We start with an antibody Fv, a heavy chain (HC) paired with a light chain (LC), set against a coiled coil domain-containing protein from an unclassified *Desulfofustis*; the sequence shown may be only one domain of it. Structures and outcomes alike are computed, not measured: models generate each interface, and scoring those models gives the predicted effect on binding.

Target sequence: MSAKEAYRKEMEVELEVAQVKLKMLRALTASLKLEDGNEHARIIDSAELKVDDMRTRLRKLDRAQGNTWQQVQNGVEEVWAGLQITLNDVHTGFGVK

Starting design, VH then VL: VH: EVQLVESGGGLVQPGGSLRLSCAASGYKTKILWGNWVRQAPGKGLEWVGMIVSYEGLKRYNQKFKDRFTISVDKSKNTLYLQMNSLRAEDTAVYYCARNNSRPTVDNLAYWGQGTLVTVSS VL: DIQMTQSPSSLSASVGDRVTITCRASKTISDFLAWYQQKPGKAPKLLIYSANTLSSGVPSRFSGSGSGTDFTLTISSLQPEDFATYYCQQGYGQVWTFGQGTKVEIK

Residues are numbered sequentially along each chain. How does this antibody sit? Mostly by its heavy chain, along the target's helices. In CDR-H3, HC R102 forms salt bridges with target E10 and E77. In CDR-H2, HC E55 pairs with target K50 and HC R59 with target D89, while HC Y54 lies against K50, E78 and V79. In CDR-H1, HC L32 rests on E77 and E78, and HC W33 on A81 and I85. The light chain adds LC F32 against N88, LC Y92 against T92, and LC D31 paired with K97.

## Mutant 1: HC L32Y, W33I

What happens when two neighbors in CDR-H1 change together, leucine to tyrosine and tryptophan to isoleucine? The pair is computed to be highly favorable, and both substitutions enter the baseline. HC L32 packs against target E77 and E78; Y32 keeps that and adds a hydrogen bond to N74. HC I33 still covers A81 and I85, as W33 did. Tyrosine's polar hydroxyl probably suits this polar patch better than leucine, though the two changes share the credit. The loss of LC D31's contacts with K97 does not outweigh the gain.

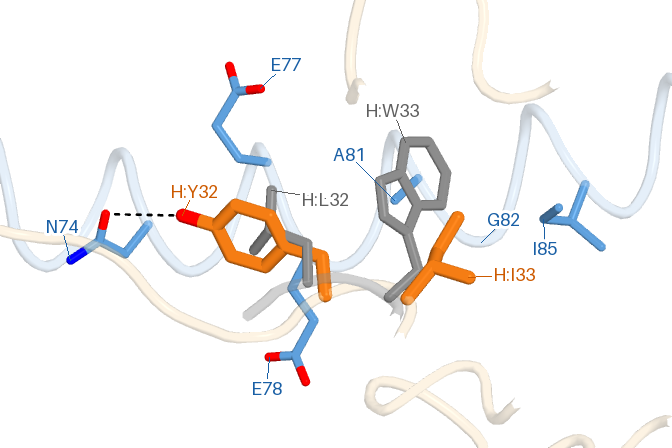
HC L32Y and W33I near target N74, E77, E78, A81 and I85, with the old side chains gray, the new ones orange and the target's residues blue. Only one of the repeated predictions is pictured each time, with dashes for its possible hydrogen bonds; the description keeps to bonds found in a majority of the models.

## Mutant 2: HC Y54H, S101I

Can histidine stand in for HC Y54 in CDR-H2 while isoleucine replaces HC S101 in CDR-H3? Predicted affinity falls sharply, so the baseline stays put. Y54 packs on target K50, D53, E78 and V79 and hydrogen-bonds to D53; S101 hydrogen-bonds to E77, and its backbone to W80. Neither replacement settles into a trustworthy position. Isoleucine's side chain cannot form hydrogen bonds, which may contribute, but the two effects are not separated.

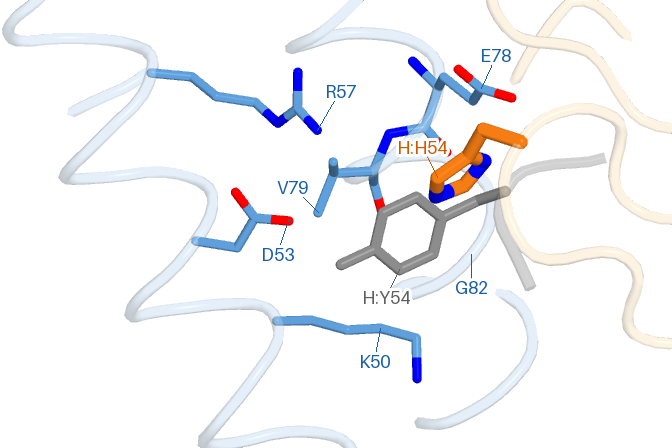
HC Y54H, laid onto the earlier design's pose, beside target K50, D53, E78 and V79.

## Mutant 3: HC Y32S, E55P

Now shrink HC Y32 to serine and swap HC E55, in CDR-H2, for proline. Does the interface tolerate it? Predicted binding is weaker, and neither substitution is kept. S32 only grazes target E77, E78 and A81, and the hydrogen bond to N74 is gone. P55 carries no charge, so the salt bridge to K50 disappears too. Less contact and less charge pairing together likely explain the loss.

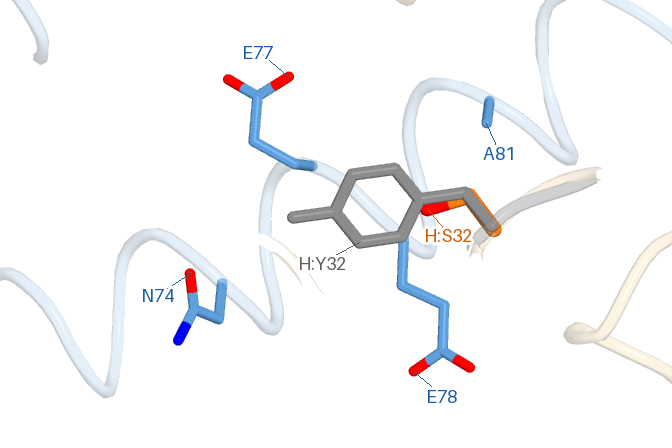
HC Y32S near target N74, E77, E78 and A81.

## Mutant 4: HC S101K, LC Y92V

Target E77 is acidic, so would a lysine at HC 101 help, alongside valine for LC Y92 in CDR-L3? The answer is a large predicted loss, and the baseline is unchanged. K101 makes only glancing contact with E77 and W80, where S101 had hydrogen bonds. LC V92 still packs on T92, but LC F32 loses its contact with N88. Opposite charge does not appear to be enough here; lysine's size may be the trouble.

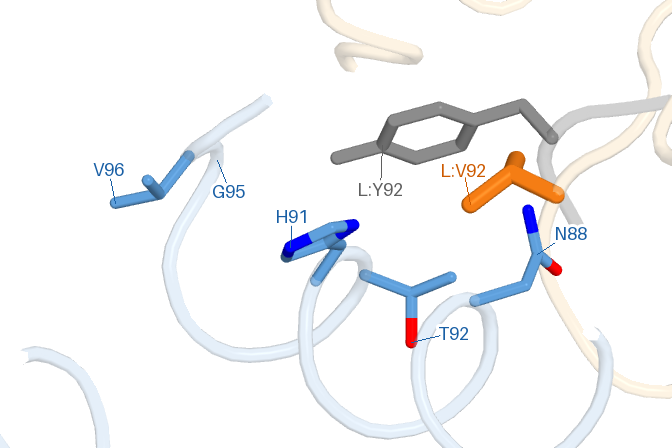
LC Y92V beside target T92, with N88, H91, G95 and V96 nearby.

## Mutant 5: HC K28G, Y32G, Y54H

How much do the heavy-chain side chains matter if two CDR-H1 positions become glycine and HC Y54 becomes histidine? This trio is expected to reduce affinity greatly, and none of it carries forward. G28 gains a backbone hydrogen bond to target N74, where K28 had no steady contact. Yet G32 scarcely meets E78, and H54 keeps E78 and V79 but loses K50 and D53. The missing tyrosine surface probably costs more than one new hydrogen bond returns.

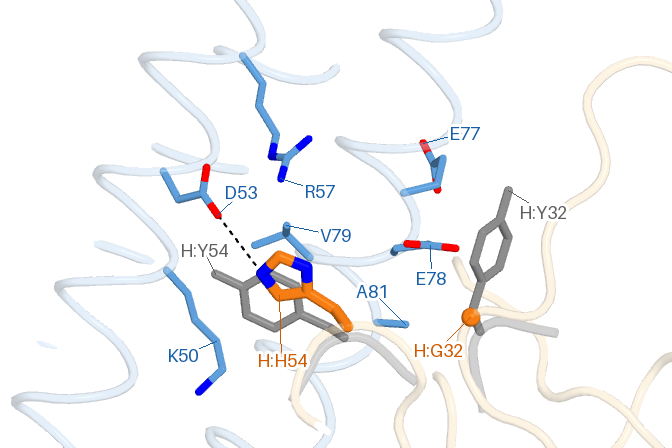
HC Y32G and Y54H among target K50, D53, E77, E78 and V79.

## Mutant 6: HC R59S, LC Y92F

What if HC R59, at the far end of CDR-H2, gives up its charge as serine, while LC Y92 loses only its hydroxyl? Predicted binding is much weaker, and both substitutions are dropped. R59 forms a salt bridge with target D89, which uncharged serine cannot do. F92 should still be able to pack, but neither new residue is placed reliably, so the contacts cannot divide the blame.

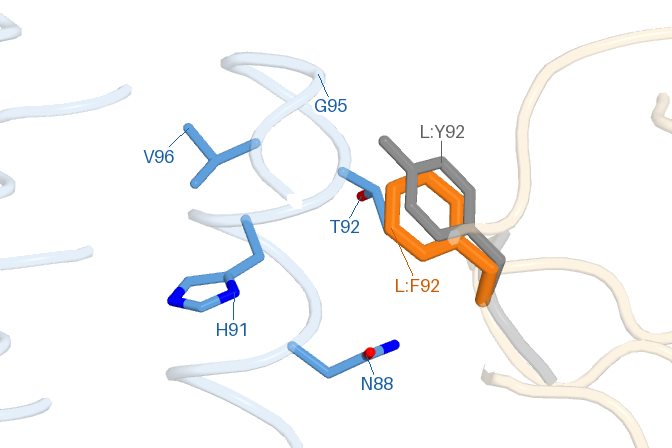
LC Y92F, laid onto the earlier design's pose, near target N88, H91, T92 and V96.

## Mutant 7: HC K28S, V52K, V105P

Three heavy-chain loops change at once: serine in CDR-H1, lysine in CDR-H2, proline in CDR-H3. Does the antibody hold on? It is computed to be strongly unfavorable, and the baseline remains. HC V52 packs on target I85, and HC V105 on Q84 and I85; K28 has no steady partner to lose. No dependable position emerges for any replacement. A charged lysine facing greasy I85 is a plausible problem, though not an isolated one.

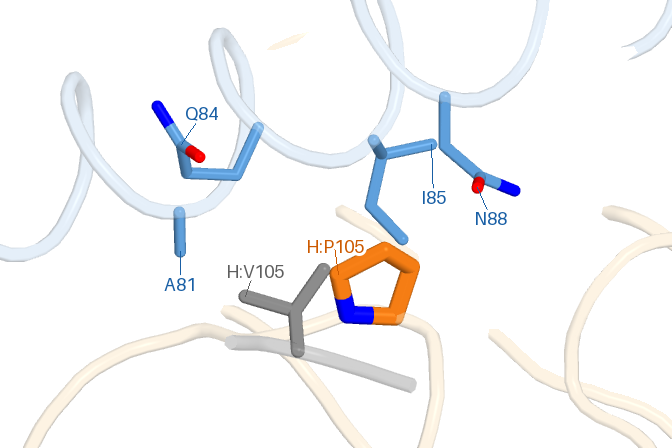
HC V105P, laid onto the earlier design's pose, near target A81, Q84 and I85.

## Mutant 8: HC Y32E, I33W

Suppose HC Y32 becomes glutamate while HC I33 returns to the starting tryptophan. Where does that leave us? With a large predicted loss, and no change to the baseline. Y32 rests on target E77 and E78, so a third negative charge probably brings repulsion. W33 did sit on A81 and I85 in the starting design, beside L32, but here neither residue finds a convincing place.

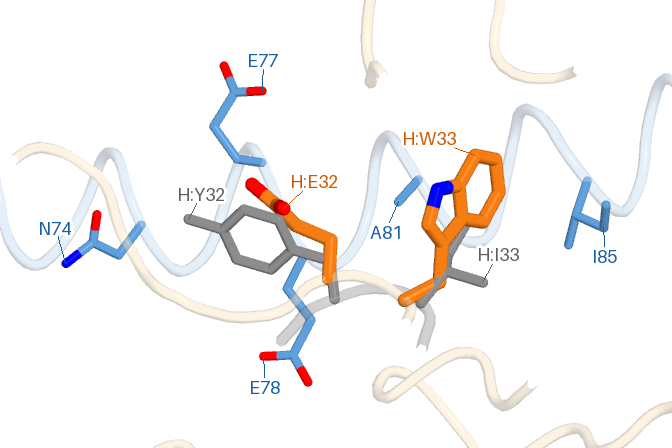
HC Y32E and I33W near target N74, E77, E78, A81 and I85.

## Mutant 9: HC Y54H, S101R, LC S30H

Does histidine at HC 54 fare differently when arginine replaces HC S101 and histidine replaces LC S30 in CDR-L1? Predicted affinity falls steeply, and all three are set aside. The old residues touch the target at separate places: Y54 at K50, D53, E78 and V79, S101 at E77 and W80, and LC S30 at K97. None of the new ones is placed with confidence. Arginine's bulk may crowd the small serine's site, but the model shows no contacts that would settle it.

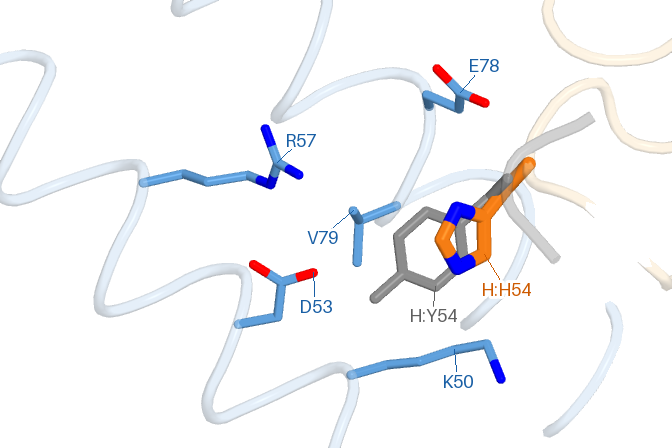
HC Y54H near target K50, D53, E78 and V79.

## Mutant 10: HC K28H, V52Y

Can tyrosine fill the place of HC V52, with histidine at HC 28? Predicted affinity is essentially level, so the baseline is kept as it was. Y52 reaches further than valine: it hydrogen-bonds to the backbone of target E78 and G82 and packs on A81, G82 and I85. HC Y54 also gains a hydrogen bond to R57. Against that, HC S53 loses E78, Y54 loses K50 and HC M50 loses I85. Gains and losses probably cancel; H28, like K28, has no steady contact.

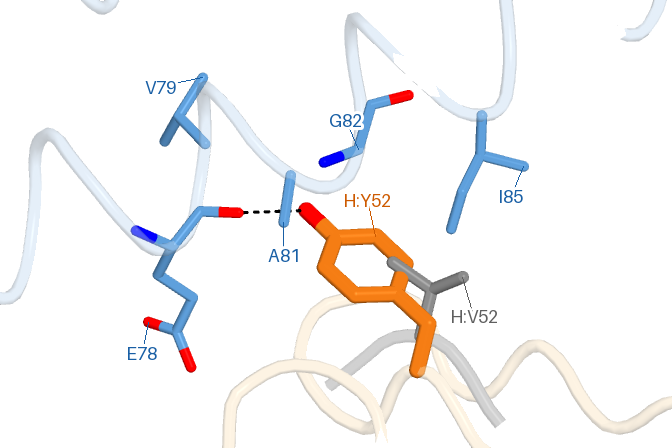
HC V52Y against target E78, A81, G82 and I85.

## Mutant 11: HC D106L, LC Q94K

What does leucine do in place of HC D106 in CDR-H3, with lysine for LC Q94 in CDR-L3? Together they bring a predicted gain, and both join the baseline. D106 has no steady partner, whereas L106 packs on target N88. LC residue 94 only skims D89 before and after. The leucine's added contact is the likelier source of the gain, but the substitutions are not tested apart.

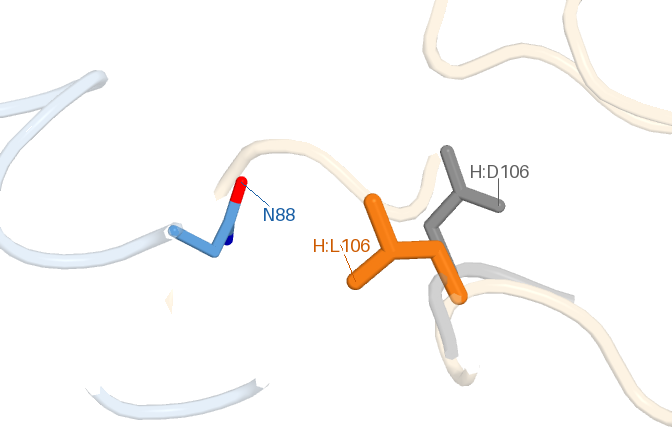
HC D106L beside target N88.

## Mutant 12: HC Y32F, Y54Q, LC Y92H

Three tyrosines change here: to phenylalanine, to glutamine and to histidine. Can the interface spare them? Predicted binding is far weaker, and the baseline keeps all three. HC Y32 hydrogen-bonds to target N74, HC Y54 to D53, and LC Y92 packs on T92 and V96. F32 lacks the hydroxyl and Q54 the aromatic ring, either of which could hurt. With no reliable placement for any of them, the shares stay unknown.

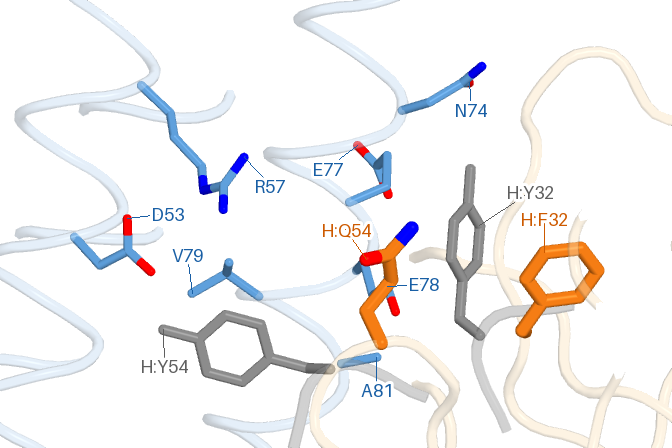
HC Y32F and Y54Q near target D53, N74, E77, E78 and V79.

## Mutant 13: HC M50F, LC Y92F

HC M50, in CDR-H2, just brushes target I85. Would a larger phenylalanine do better, with LC Y92 also becoming phenylalanine? The pair is expected to reduce affinity by a wide margin, and neither is adopted. Oddly, F50 does pack on I85. LC F92 keeps T92 and gains a backbone hydrogen bond to N88, losing only V96. These contacts do not explain so large a drop.

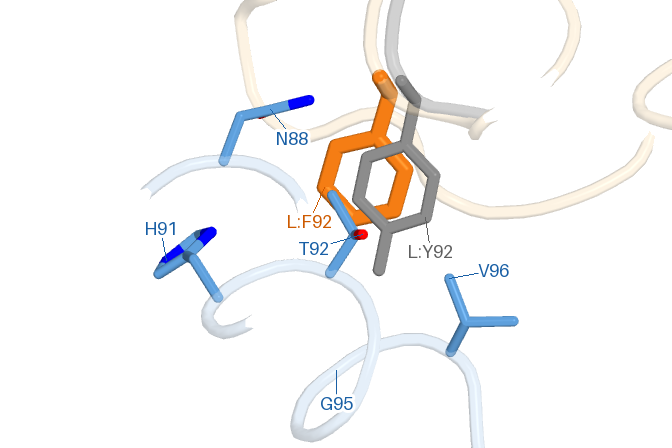
LC Y92F near target N88, T92 and V96.

## Mutant 14: HC R102K, V105I, LC S30L

If HC R102 keeps its positive charge as lysine, HC V105 grows slightly to isoleucine and LC S30 becomes leucine, is much lost? A great deal, by prediction, and the baseline stands. R102 bridges target E10 and E77 and packs on M11 and W80; V105 packs on A81, Q84 and I85. The replacements have no dependable positions. Lysine may not match arginine's reach, but the mutant does not isolate it.

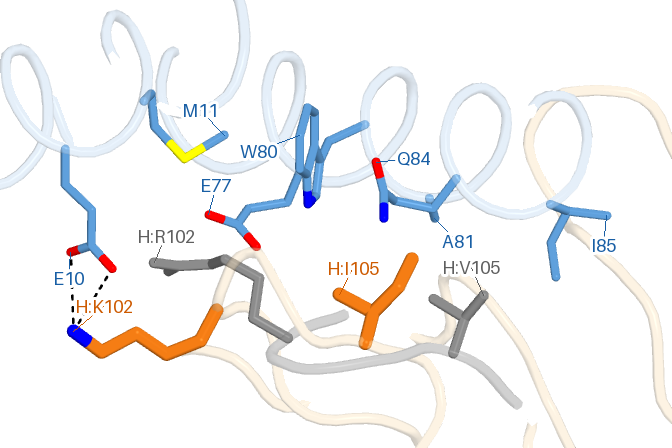
HC R102K and V105I near target E10, M11, E77, W80 and I85.

## Mutant 15: HC Y27F, R102H

And if HC R102 becomes histidine, while HC Y27 in CDR-H1 loses its hydroxyl? This is computed to be highly unfavorable, so both originals stay. H102 still packs on target M11 and W80 and hydrogen-bonds to E77 and W80, but both salt bridges, to E10 and E77, vanish. Histidine is mostly uncharged at neutral pH, a likely reason for the loss. F27 gives up only a faint contact with Q70.

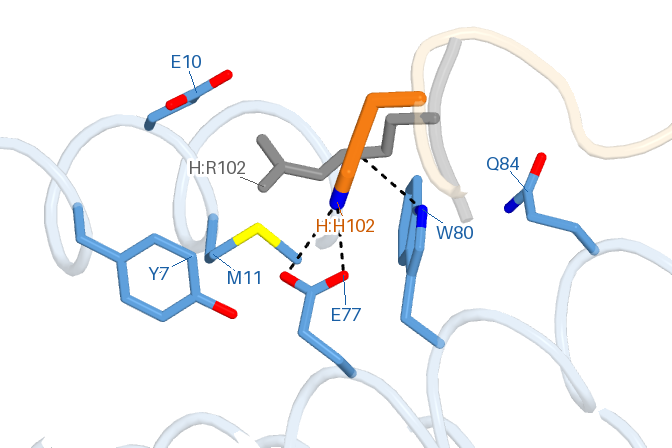
HC R102H near target E10, M11, E77 and W80.

## Mutant 16: HC K30G, S53V, LC G91Y

Last, glycine replaces HC K30 in CDR-H1, valine replaces HC S53 in CDR-H2, and tyrosine replaces LC G91 in CDR-L3. Is that better or worse? Predicted affinity rises, and all three are carried forward. G30 gains a backbone hydrogen bond to target N74. V53 trades a hydrogen bond to E78 for packing on it, and LC Y91 still scarcely meets N88. Nearby, HC K28 now pairs with E77, an attraction of opposite charges that probably helps, although HC R102 loses W80 and HC V105 loses I85. No single substitution can claim the credit.

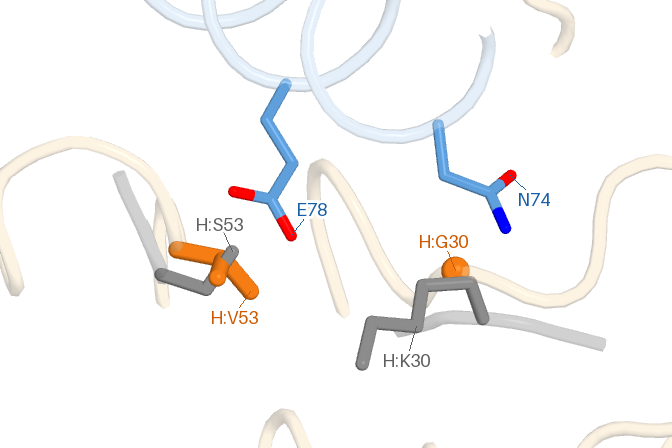
HC K30G and S53V near target N74 and E78.

## What this target wants

This last mutant is the overall best, with a large predicted gain over the starting design.

Final design, VH then VL: VH: EVQLVESGGGLVQPGGSLRLSCAASGYKTGIYIGNWVRQAPGKGLEWVGMIVVYEGLKRYNQKFKDRFTISVDKSKNTLYLQMNSLRAEDTAVYYCARNNSRPTVLNLAYWGQGTLVTVSS VL: DIQMTQSPSSLSASVGDRVTITCRASKTISDFLAWYQQKPGKAPKLLIYSANTLSSGVPSRFSGSGSGTDFTLTISSLQPEDFATYYCQQYYGKVWTFGQGTKVEIK

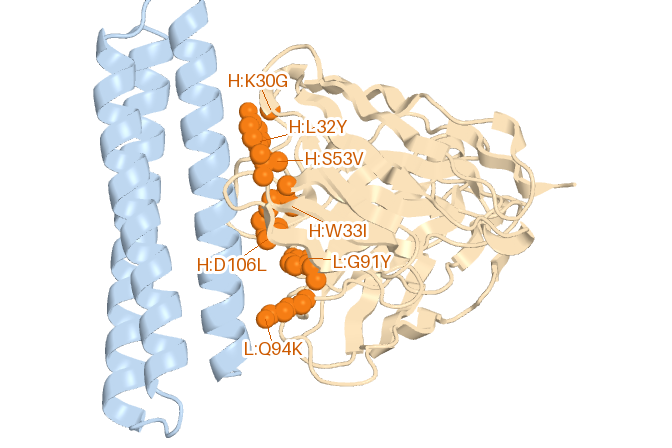
The whole final complex, target pale blue and binder pale orange, with side chains that differ from the start as orange spheres.

What do the predictions favor? First, charges that answer the target's own. HC R102 faces E10 and E77, HC R59 faces D89, HC K28 faces E77, and HC E55 faces K50. Lysine and histidine at 102 both appear in much weaker mutants, so arginine looks like the safe choice.

Second, tyrosine at HC 32 and 54. At 32, serine, glycine, glutamate and phenylalanine all come with losses; at 54, so do histidine and glutamine. LC Y92 follows the same pattern with valine, phenylalanine and histidine. Every one of these tests includes other substitutions, so the pattern is suggestive, not proven.

Third, modest nonpolar side chains facing A81 and I85: isoleucine at HC 33 and valine at HC 52, where tyrosine also holds level but lysine appears in a losing mutant. Leucine at HC 106 and valine at HC 53 belong to favorable combinations.

What is best avoided? Negative charge beside E77 and E78, and anything larger than serine at HC 101, where isoleucine, lysine and arginine all sit in far weaker mutants.